Recognition of a Dabb family protein by an antibody Fv

The target was a Dabb family protein from Dokdonia, with the sequence: MKLSVALFVLIITLGCSQENTTSTREISKQEMKHTRQLRHMVLFKFNEESTIQEIEKIVTDFSTLPSQIKSIKDYEWGLHKSAEDLNKGFTHAFLLTFDSQDGLDTYLPHTAHQNFVASIQPHIADVMVIDYWTN

Its modelled binding site brought together a helical stretch, a neighbouring strand and a polar loop. The binder was an antibody Fv, which began as: VH: QVQLKQSGPGLVAPSQSLSITCTVSGFDLARYESSWVRQPPGKGLEWLGVIIFSYVERYNSALKSRLTISKDNSKSQVFLKMNSLQSEDTARYYCASGRGFDSREEYWGQGTSVTVSA VL: DVLMTQSPLSLPVSLGDQASISCRSSQSVGTSSKRNFLEWYLQKPGQSPKLLIYKASKRYSGVPNRFSGSGSGTDFTLKISRVEAEDLGVYYCFQSLKFPRTFGGGTKLEIK

The two are predicted to dock like this:
């Protein structure tokens, strides 16, 4: 959407005068300002006694949040794979993407997220959260 | 030097609201869950509710329509609000904060004595 | 709600005695045989409750080893091997697994 607008203006500018080039540059600057995304990275360390079935349910439940919470713009998860053994017992990584701070601020108190967080408490040994803006 | 200092009114008229503030020092409140517990005179402890990560709220089933727990991490404060107080709400109200995962830490305030009378 | 039932309600002892307090829950408070979300608190007169035991059997920092907790599922016990004057007060069990979290009714440990 944002890149499509910038690309469309750039195509017009290539066929047009310096005024079109100036317009394209201003739109691109504005779209760069709006293209920063907020990443919400969550790492889980599970209790030693947590079963594979309990852990799989947690992954499934986390993976349904994007369909329940519209502010989540992208979602992925994965397992620790590094051979360096520097993960400090954190085995599962989840990365959520928001277009704004308001998106994250909507996600955190959302009923679906609250229910998820409450349900996982007995199975989690520790959690690490890293929030950052892209670029 | 961990401290949980409680403030709030000691006397409340019937049908009015109670507000208690728990101010913490010596730890980062954002990383802790915070609970409220009360104890009527001569009686046992009653769990009121908890706030986890500033956005998960769970309450005592019988009281949830009258309770709100909230916090302000920048001020290191946890709040209890209770509406429509009656004489049976007379109690000592405690705040407590702890880390709920395998890293066990738990701290309690000294309590706030609240009397509900006409 | 999970009902927590303590017995006895009052436990008179002589100093130096062994004491044993029972707590039963109406539902399991464990996620496994090793993961039981059952706490024990002591409240001395005029004081806030103090955590003694968490996860059924783990002593909180600074708690003397004369205190021990045991049990799993629905049946739990707190034992004091040699009661001292500083141990007198009211003991509460507490389950932290299920919402709402709930206390037992208390057991008063007092001198005969």
């Amino acid at each position: 959407m944002k890149l499509s607008v910038a690309l469309f203006v750039l195509i017009i500018t290539l066929g047009c005068s310096q005024e079109n080039t100036t317009s394209t540059r201003e739109i691109s600057k504005q779209e760069m300002k709006h293209t920063r995304q907020l990443r919400h990275m969550v790492l889980f360390k599970f209790n030693e006694e947590s079963t594979i079935q309990e852990i799989e349910k947690i992954v499934t439940d986390f993976s349904t949040l994007p369909s329940q919470i519209k502010s989540i713009k992208d979602y992925e998860w994965g397992l620790h794979k590094s051979a360096e053994d520097l993960n400090k017992g954190f085995t599962h990584a989840f990365l959520l993407t928001f277009d704004s701070q308001d998106g994250l601020d909507t996600y955190l108190p959302h009923t679906a997220h609250q229910n998820f967080v409450a349900s996982i408490q007995p199975h989690i040994a520790d959690v690490m959260v890293i929030d950052y803006w892209t670029n | 030097q961990v401290q949980l200092k409680q403030s709030g009114p000691g006397l409340v008229a019937p049908s009015q609201s109670l507000s208690i503030t728990c101010t913490v020092s010596g730890f980062d409140l954002a990383r802790y869950e915070s609970s409220w517990v009360r104890q009527p005179p001569g009686k046992g402890l009653e769990w009121l509710g908890v706030i986890i990560f500033s956005y998960v709220e769970r309450y005592n089933s019988a009281l949830k329509s009258r309770l709100t727990i909230s916090k302000d991490n920048s001020k290191s404060q946890v709040f209890l609000k209770m509406n429509s107080l009656q004489s049976e709400d007379t109690a000592r109200y405690y705040c407590a904060s702890g880390r709920g995962f395998d890293s066990r830490e738990e701290y309690w305030g000294q309590g706030t004595s609240v009397t509900v009378s006409a | 709600d999970v009902l927590m039932t303590q017995s006895p309600l009052s436990l008179p002892v002589s100093l130096g005695d062994q004491a044993s307090i029972s707590c039963r829950s109406s539902q399991s408070v464990g996620t496994s045989s090793k993961r039981n979300f059952l706490e024990w608190y002591l409240q001395k007169p005029g004081q806030s409750p103090k955590l003694l035991i968490y996860k059924a059997s783990k002593r909180y920092s600074g708690v003397p080893n004369r205190f021990s907790g045991s049990g799993s599922g629905t049946d739990f016990t707190l034992k004091i091997s040699r009661v001292e004057a500083e141990d007198l007060g009211v003991y509460y069990c507490f389950q932290s697994l299920k919402f709402p979290r709930t206390f037992g009714g208390g057991t008063k440990l007092e001198i005969k």

Numbering runs sequentially along each chain, and binder residues are marked heavy-chain or light-chain. Structures and the effects of mutations were all inferred from computer predictions, and nothing was measured.

At the outset, heavy-chain CDR-H2 lay along target Gln114, Asn115 and Val117, while CDR-H3 covered target Ile124 to Val127. The light-chain loops met target Asn47, Glu49, Ala118 and Pro122. Each step tested a mutation on the incumbent, the best design up to that point.

The first step, heavy-chain Phe101Lys in CDR-H3, was predicted to be severely damaging. The phenylalanine had rested against target Ile124, Ala125, Asp126 and Val127, whereas the lysine variant could not be placed reliably on the target. Despite the nearby aspartate, a flexible, charged side chain was probably a poor substitute for a ring on this mostly nonpolar patch.

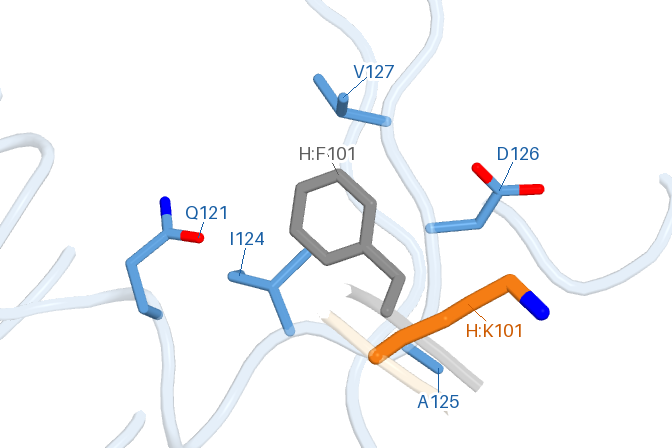
Heavy-chain Phe101Lys is laid onto the earlier pose near target Ile124 to Val127, with the old side chain gray, the new one orange and target residues blue. The close-ups each come from a single predicted structure, whose polar contacts are dashed; the text goes by what most predictions agree on, which may be fewer bonds.

Light-chain Phe37Trp, in CDR-L1, ranked far lower than the starting design, which remained the incumbent. Phenylalanine had lain against target Pro122, but tryptophan left the binding pose uncertain. Aromatic rings generally pair well with proline, so the difficulty may have been the bulk of the indole.

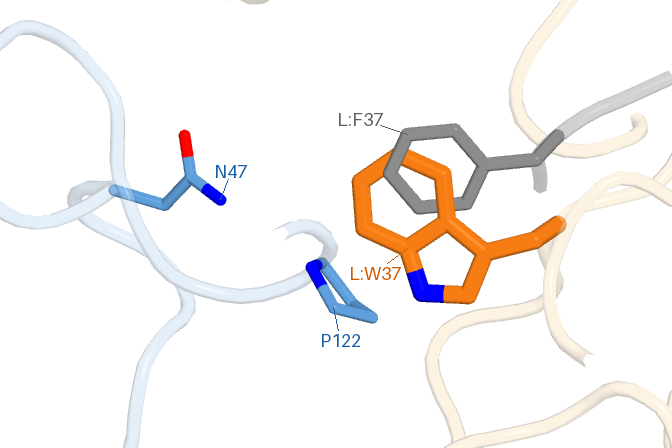
Light-chain Phe37Trp is shown with target Asn47 and Pro122.

Heavy-chain Tyr55Glu, in CDR-H2, was predicted to be highly advantageous and was carried forward. Tyrosine had touched target Leu108, Pro109 and His113, with a backbone hydrogen bond to Gln114; glutamate had no persistent contact. Elsewhere, however, heavy-chain Arg31 gained a salt bridge to target Asp126, and heavy-chain Phe53 reached target Ile120 and Gln121. The benefit therefore seemed indirect, as though removing the tyrosine let other residues settle more closely.

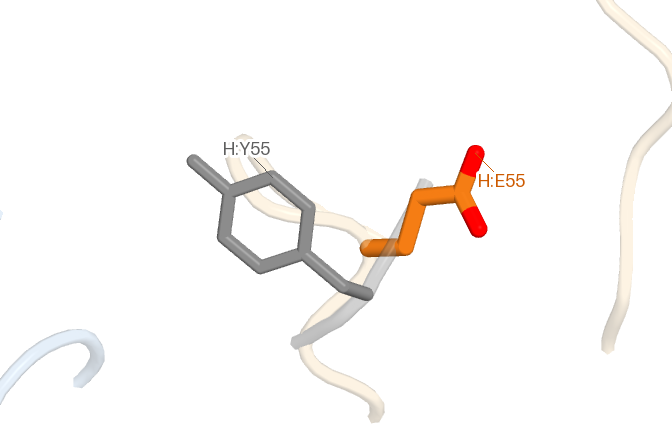
Heavy-chain Tyr55Glu is shown with the old binder laid onto the new pose and no target residue near enough to draw.

Light-chain Thr31Leu, in CDR-L1, ranked higher and gave the next incumbent. Threonine had sat against target His123, while leucine only grazed Glu54, Pro122 and His123. Light-chain Ser32 and Ser33 lost their hydrogen bonds to target Glu54. In exchange, target Glu49 gained a salt bridge with light-chain Lys55 and a hydrogen bond to its backbone from light-chain Arg35, and heavy-chain Phe53 met target Ile124. This rearrangement plausibly mattered more than the leucine's own packing.

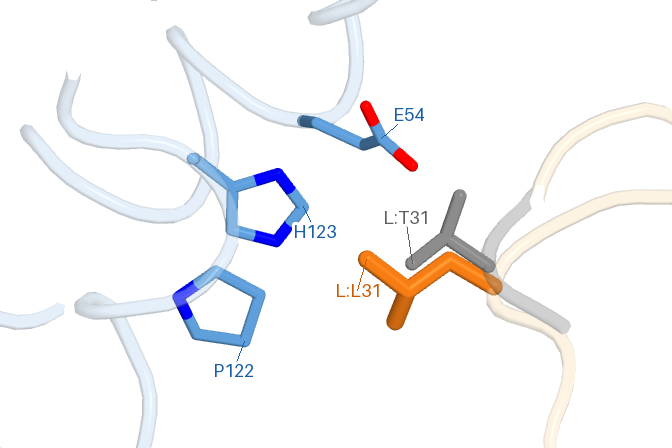
Light-chain Thr31Leu appears beside target Glu54, Pro122 and His123.

Heavy-chain Arg58Met, in CDR-H2, was predicted to be tolerated, without displacing the incumbent. Hydrogen bonds to target Asn115 and the Gln114 backbone gave way to packing against Gln114, Val117 and Ala118. The pose shifted, bringing gains such as a salt bridge from heavy-chain Arg99 to target Asp126, but costing some packing by heavy-chain Ile52, Val56 and Phe101. These changes apparently balanced.

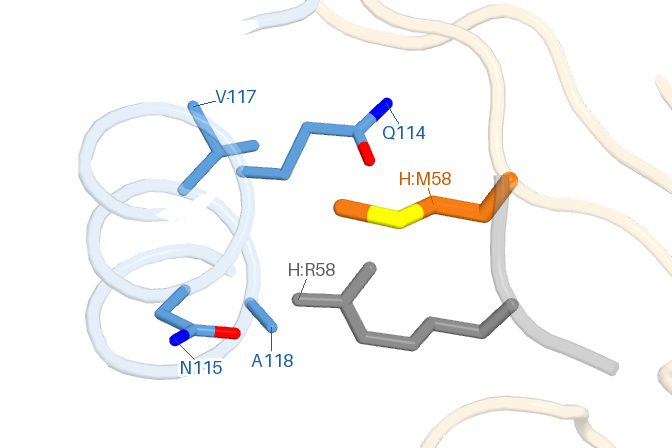
Heavy-chain Arg58Met is shown with target Gln114, Asn115, Val117 and Ala118.

With heavy-chain Phe101Trp, the design ranked far lower. Tryptophan kept the phenylalanine's contacts with target Ala125, Asp126 and Val127 and added Ile124, while light-chain Arg101 gained a hydrogen bond to target Gln121. The contacts did not explain the decline, a reminder that touching more of a target need not mean fitting it better.

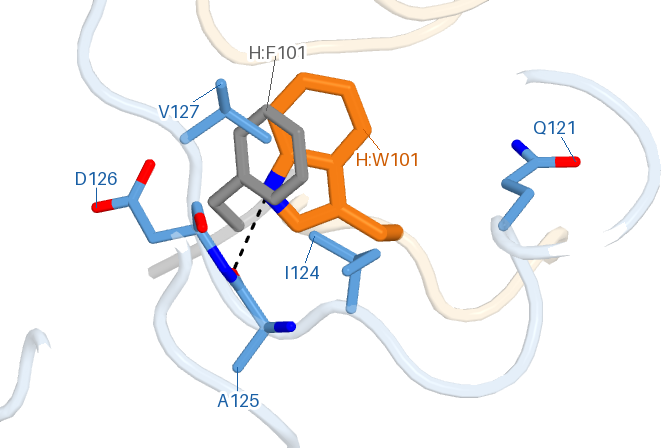
Heavy-chain Phe101Trp appears near target Gln121 and Ile124 to Val127, with the old binder laid onto the new pose.

Light-chain Arg35Lys, in CDR-L1, was predicted to be strongly damaging. Arginine had lain against target Glu49, hydrogen-bonded to its backbone and to His123, and formed a salt bridge with Glu54. Lysine retained only the Glu49 packing, and added contacts by heavy-chain Phe101 and light-chain Leu97 did not compensate. In this incumbent, positive charge alone evidently could not reproduce the interactions of the broader guanidinium group.

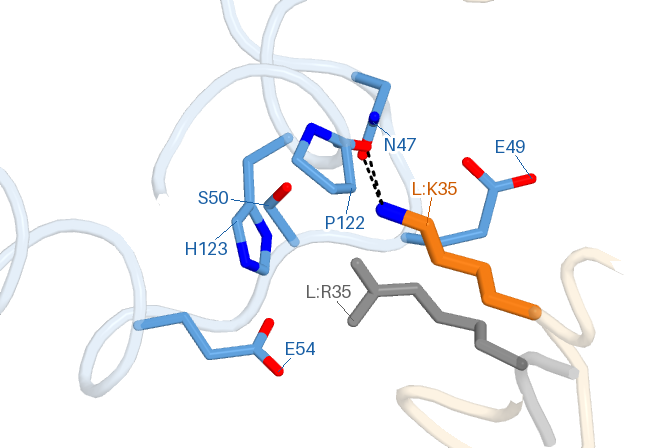
Light-chain Arg35Lys is shown among target residues including Glu49, Glu54 and His123.

The next step, heavy-chain Arg58Thr, ranked much lower than the incumbent. The hydrogen bonds to target Gln114 and Asn115 disappeared, and threonine found no lasting partner. Methionine had given up the same bonds without penalty, so the short, branched threonine probably lacked the reach to offer packing in their place.

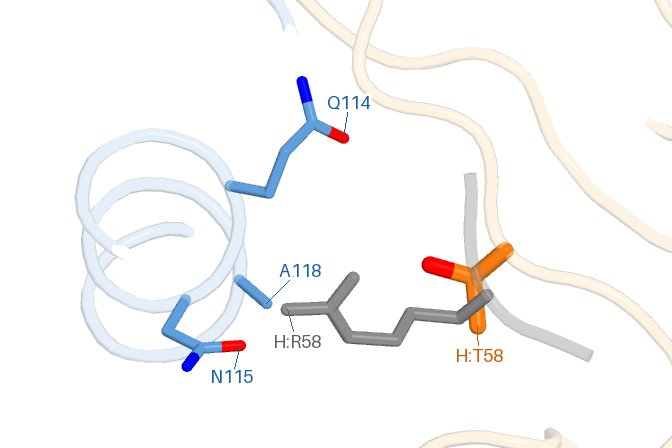
Heavy-chain Arg58Thr appears with target Gln114, Asn115 and Ala118.

Heavy-chain Ser54Phe, in CDR-H2, was predicted to be advantageous and became part of the incumbent. Serine had touched only target Val117, whereas phenylalanine also reached Val42, His113, Val127 and Val129. Its ring appeared to fill a valine-rich recess between helix and strands, and burying that nonpolar surface probably outweighed the loss of the hydrogen bond from light-chain Arg35 to target His123.

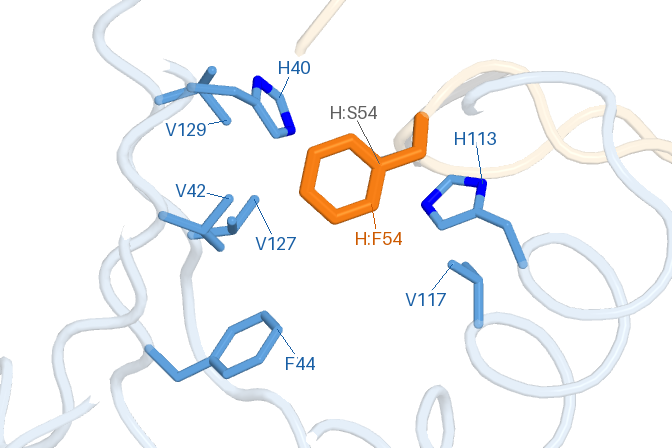
Heavy-chain Ser54Phe is shown among target residues including Val42, His113, Val117, Val127 and Val129.

Heavy-chain Phe101Trp, tested on this new incumbent, ranked lower. This time the larger ring exchanged target Val127 for Ile124 while keeping Ala125 and Asp126, and heavy-chain Glu57 lost its backbone hydrogen bond to target Gln114. The result in both backgrounds suggested that the patch suited the shape of phenylalanine better.

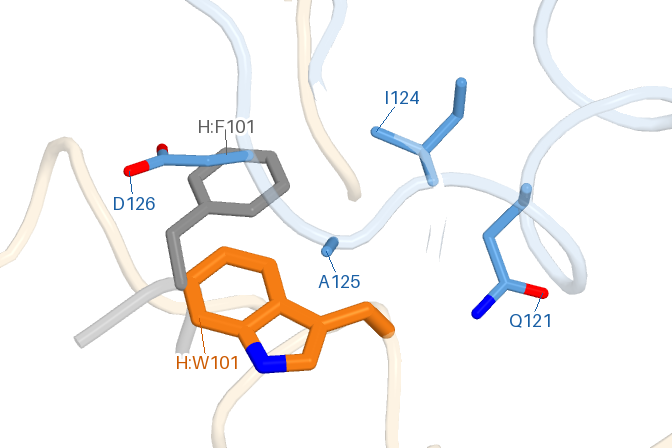
Heavy-chain Phe101Trp is drawn near target Gln121 and Ile124 to Asp126, with the old binder laid onto the new pose.

In CDR-H1, heavy-chain Glu33Ile was predicted to be damaging. Glutamate had merely brushed target Gln121, and isoleucine made no consistent contact. Heavy-chain Phe101 gained target Ile124, but the backbone hydrogen bond between heavy-chain Glu57 and target Gln114 was lost. The glutamate may have helped to position the surrounding loops.

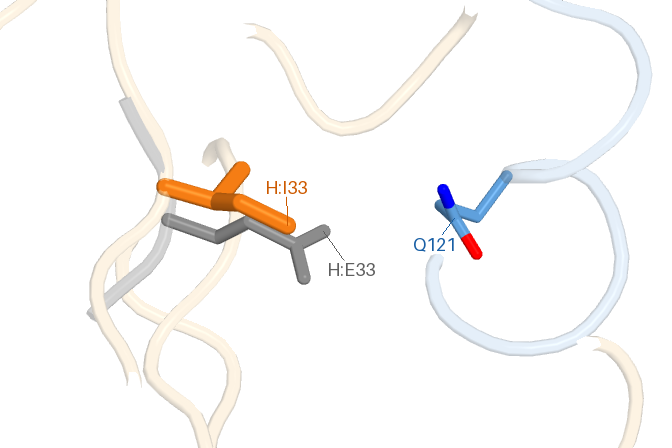
Heavy-chain Glu33Ile appears beside target Gln121.

Heavy-chain Arg58Gln ranked about level with the incumbent and was not retained. Glutamine rested against target Ala118 instead of hydrogen-bonding to Gln114 and Asn115, and heavy-chain Asp102 came near the similarly charged target Asp126. As with methionine, a side chain long enough to touch the helix seemed sufficient, even without a charge.

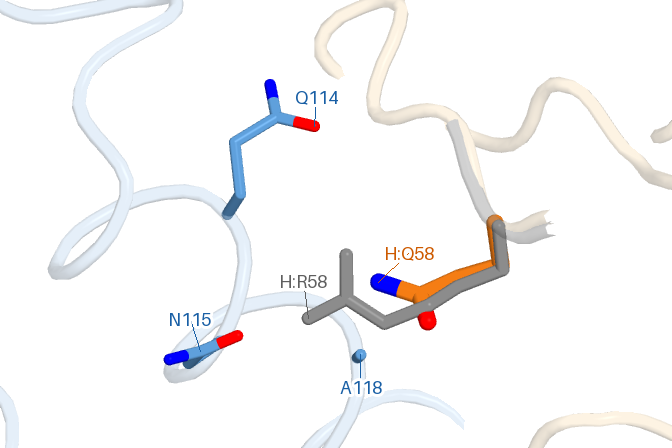
Heavy-chain Arg58Gln is shown with target Gln114, Asn115 and Ala118.

At the adjacent position, heavy-chain Glu57Gln was predicted to be neutral, and the incumbent stood. Both residues made the backbone hydrogen bond to target Gln114, an interaction that should depend little on side-chain charge. Heavy-chain Asp102 again approached target Asp126, with no evident net cost.

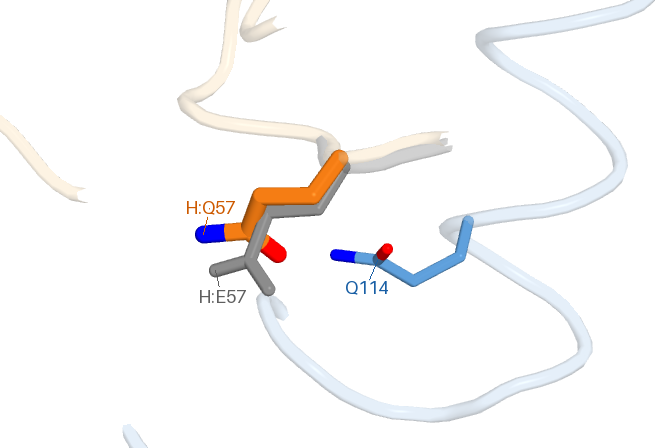
Heavy-chain Glu57Gln appears beside target Gln114.

The CDR-H2 mutation heavy-chain Ile52Val ranked lower. Isoleucine had spanned target Val117 and Gln121, but valine, one carbon smaller, reached only Gln121. The lost hydrophobic contact with Val117 was the likely cause.

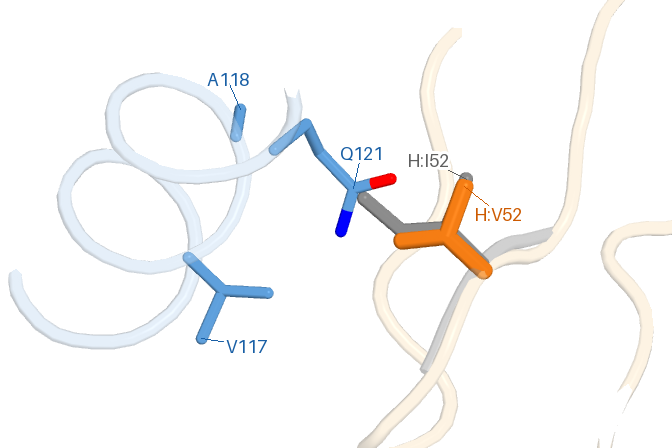
Heavy-chain Ile52Val is drawn with target Val117, Ala118 and Gln121.

Light-chain Arg35Ala was predicted to be tolerated but was not carried forward. Alanine still touched target Glu49, without arginine's hydrogen bond to that backbone or its salt bridge to Glu54. Heavy-chain Phe53 also lost target Ile120, and heavy-chain Glu57 its bond to target Gln114. The contacts did not explain why alanine fared so differently from lysine. The incumbent had since acquired heavy-chain Phe54, which may have made these interactions less important.

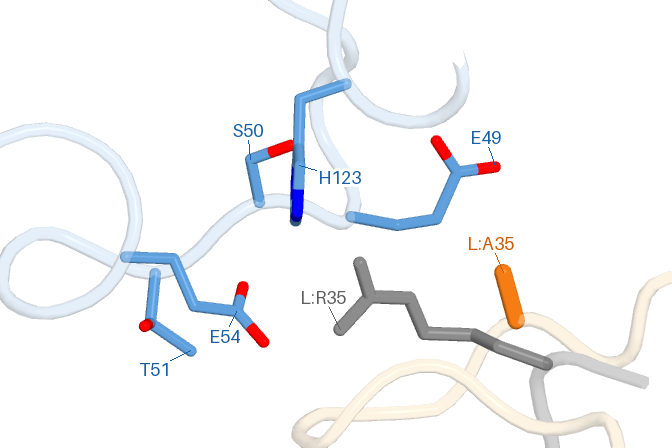
Light-chain Arg35Ala is shown among target residues including Glu49, Glu54 and His123.

Heavy-chain Glu33Lys ranked lower than the incumbent. The glancing contact with target Gln121 vanished, while heavy-chain Phe101 picked up target Ile124. Since nonpolar and positive replacements had both been unfavorable, glutamate possibly had a structural or electrostatic role that its sparse contacts did not reveal.

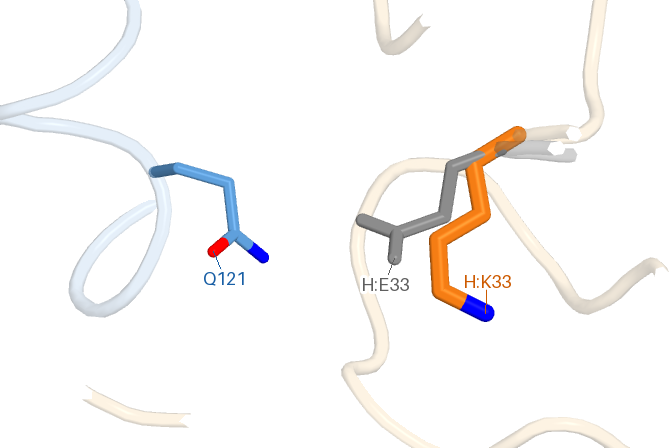
Heavy-chain Glu33Lys appears beside target Gln121.

The best design combined heavy-chain Ser54Phe/Tyr55Glu with light-chain Thr31Leu. It ranked far higher than the start and had a confidently predicted interface. Its sequence was: VH: QVQLKQSGPGLVAPSQSLSITCTVSGFDLARYESSWVRQPPGKGLEWLGVIIFFEVERYNSALKSRLTISKDNSKSQVFLKMNSLQSEDTARYYCASGRGFDSREEYWGQGTSVTVSA VL: DVLMTQSPLSLPVSLGDQASISCRSSQSVGLSSKRNFLEWYLQKPGQSPKLLIYKASKRYSGVPNRFSGSGSGTDFTLKISRVEAEDLGVYYCFQSLKFPRTFGGGTKLEIK

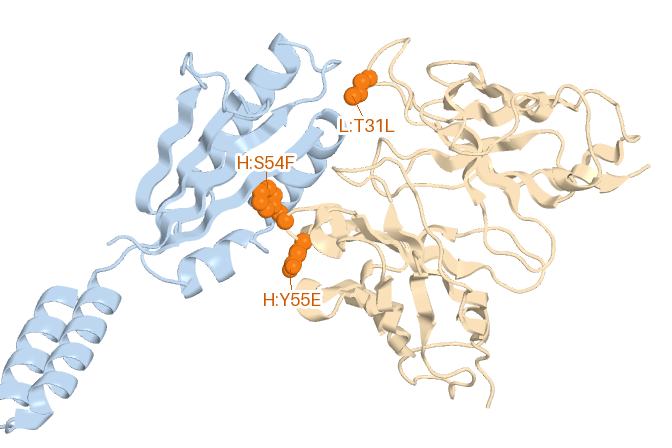
The final complex is shown with the target pale blue, the binder pale orange and the side chains that differ from the start as orange spheres.

Overall, the predictions favored a hydrophobic core over target Val117 and Val127: isoleucine at heavy-chain 52 and phenylalanine at heavy-chain 54 and 101, alongside the untested heavy-chain Phe53. Light-chain Phe37 and Phe99 covered target Pro122 and Ala118, and polar contacts to target Glu49, Glu54, Gln114, Gln121 and Asp126 surrounded the core. Glutamate at heavy-chain 33 and 55 and leucine at light-chain 31 were preferred despite little direct contact. Heavy-chain 58 accepted long side chains, charged or not, and heavy-chain 57 accepted glutamine.

The predictions disfavored tryptophan at heavy-chain 101 or light-chain 37, lysine at heavy-chain 101, shortening heavy-chain 52 to valine or 58 to threonine, and isoleucine or lysine at heavy-chain 33. Lysine was also disfavored at light-chain 35, although alanine was tolerated there in a later incumbent.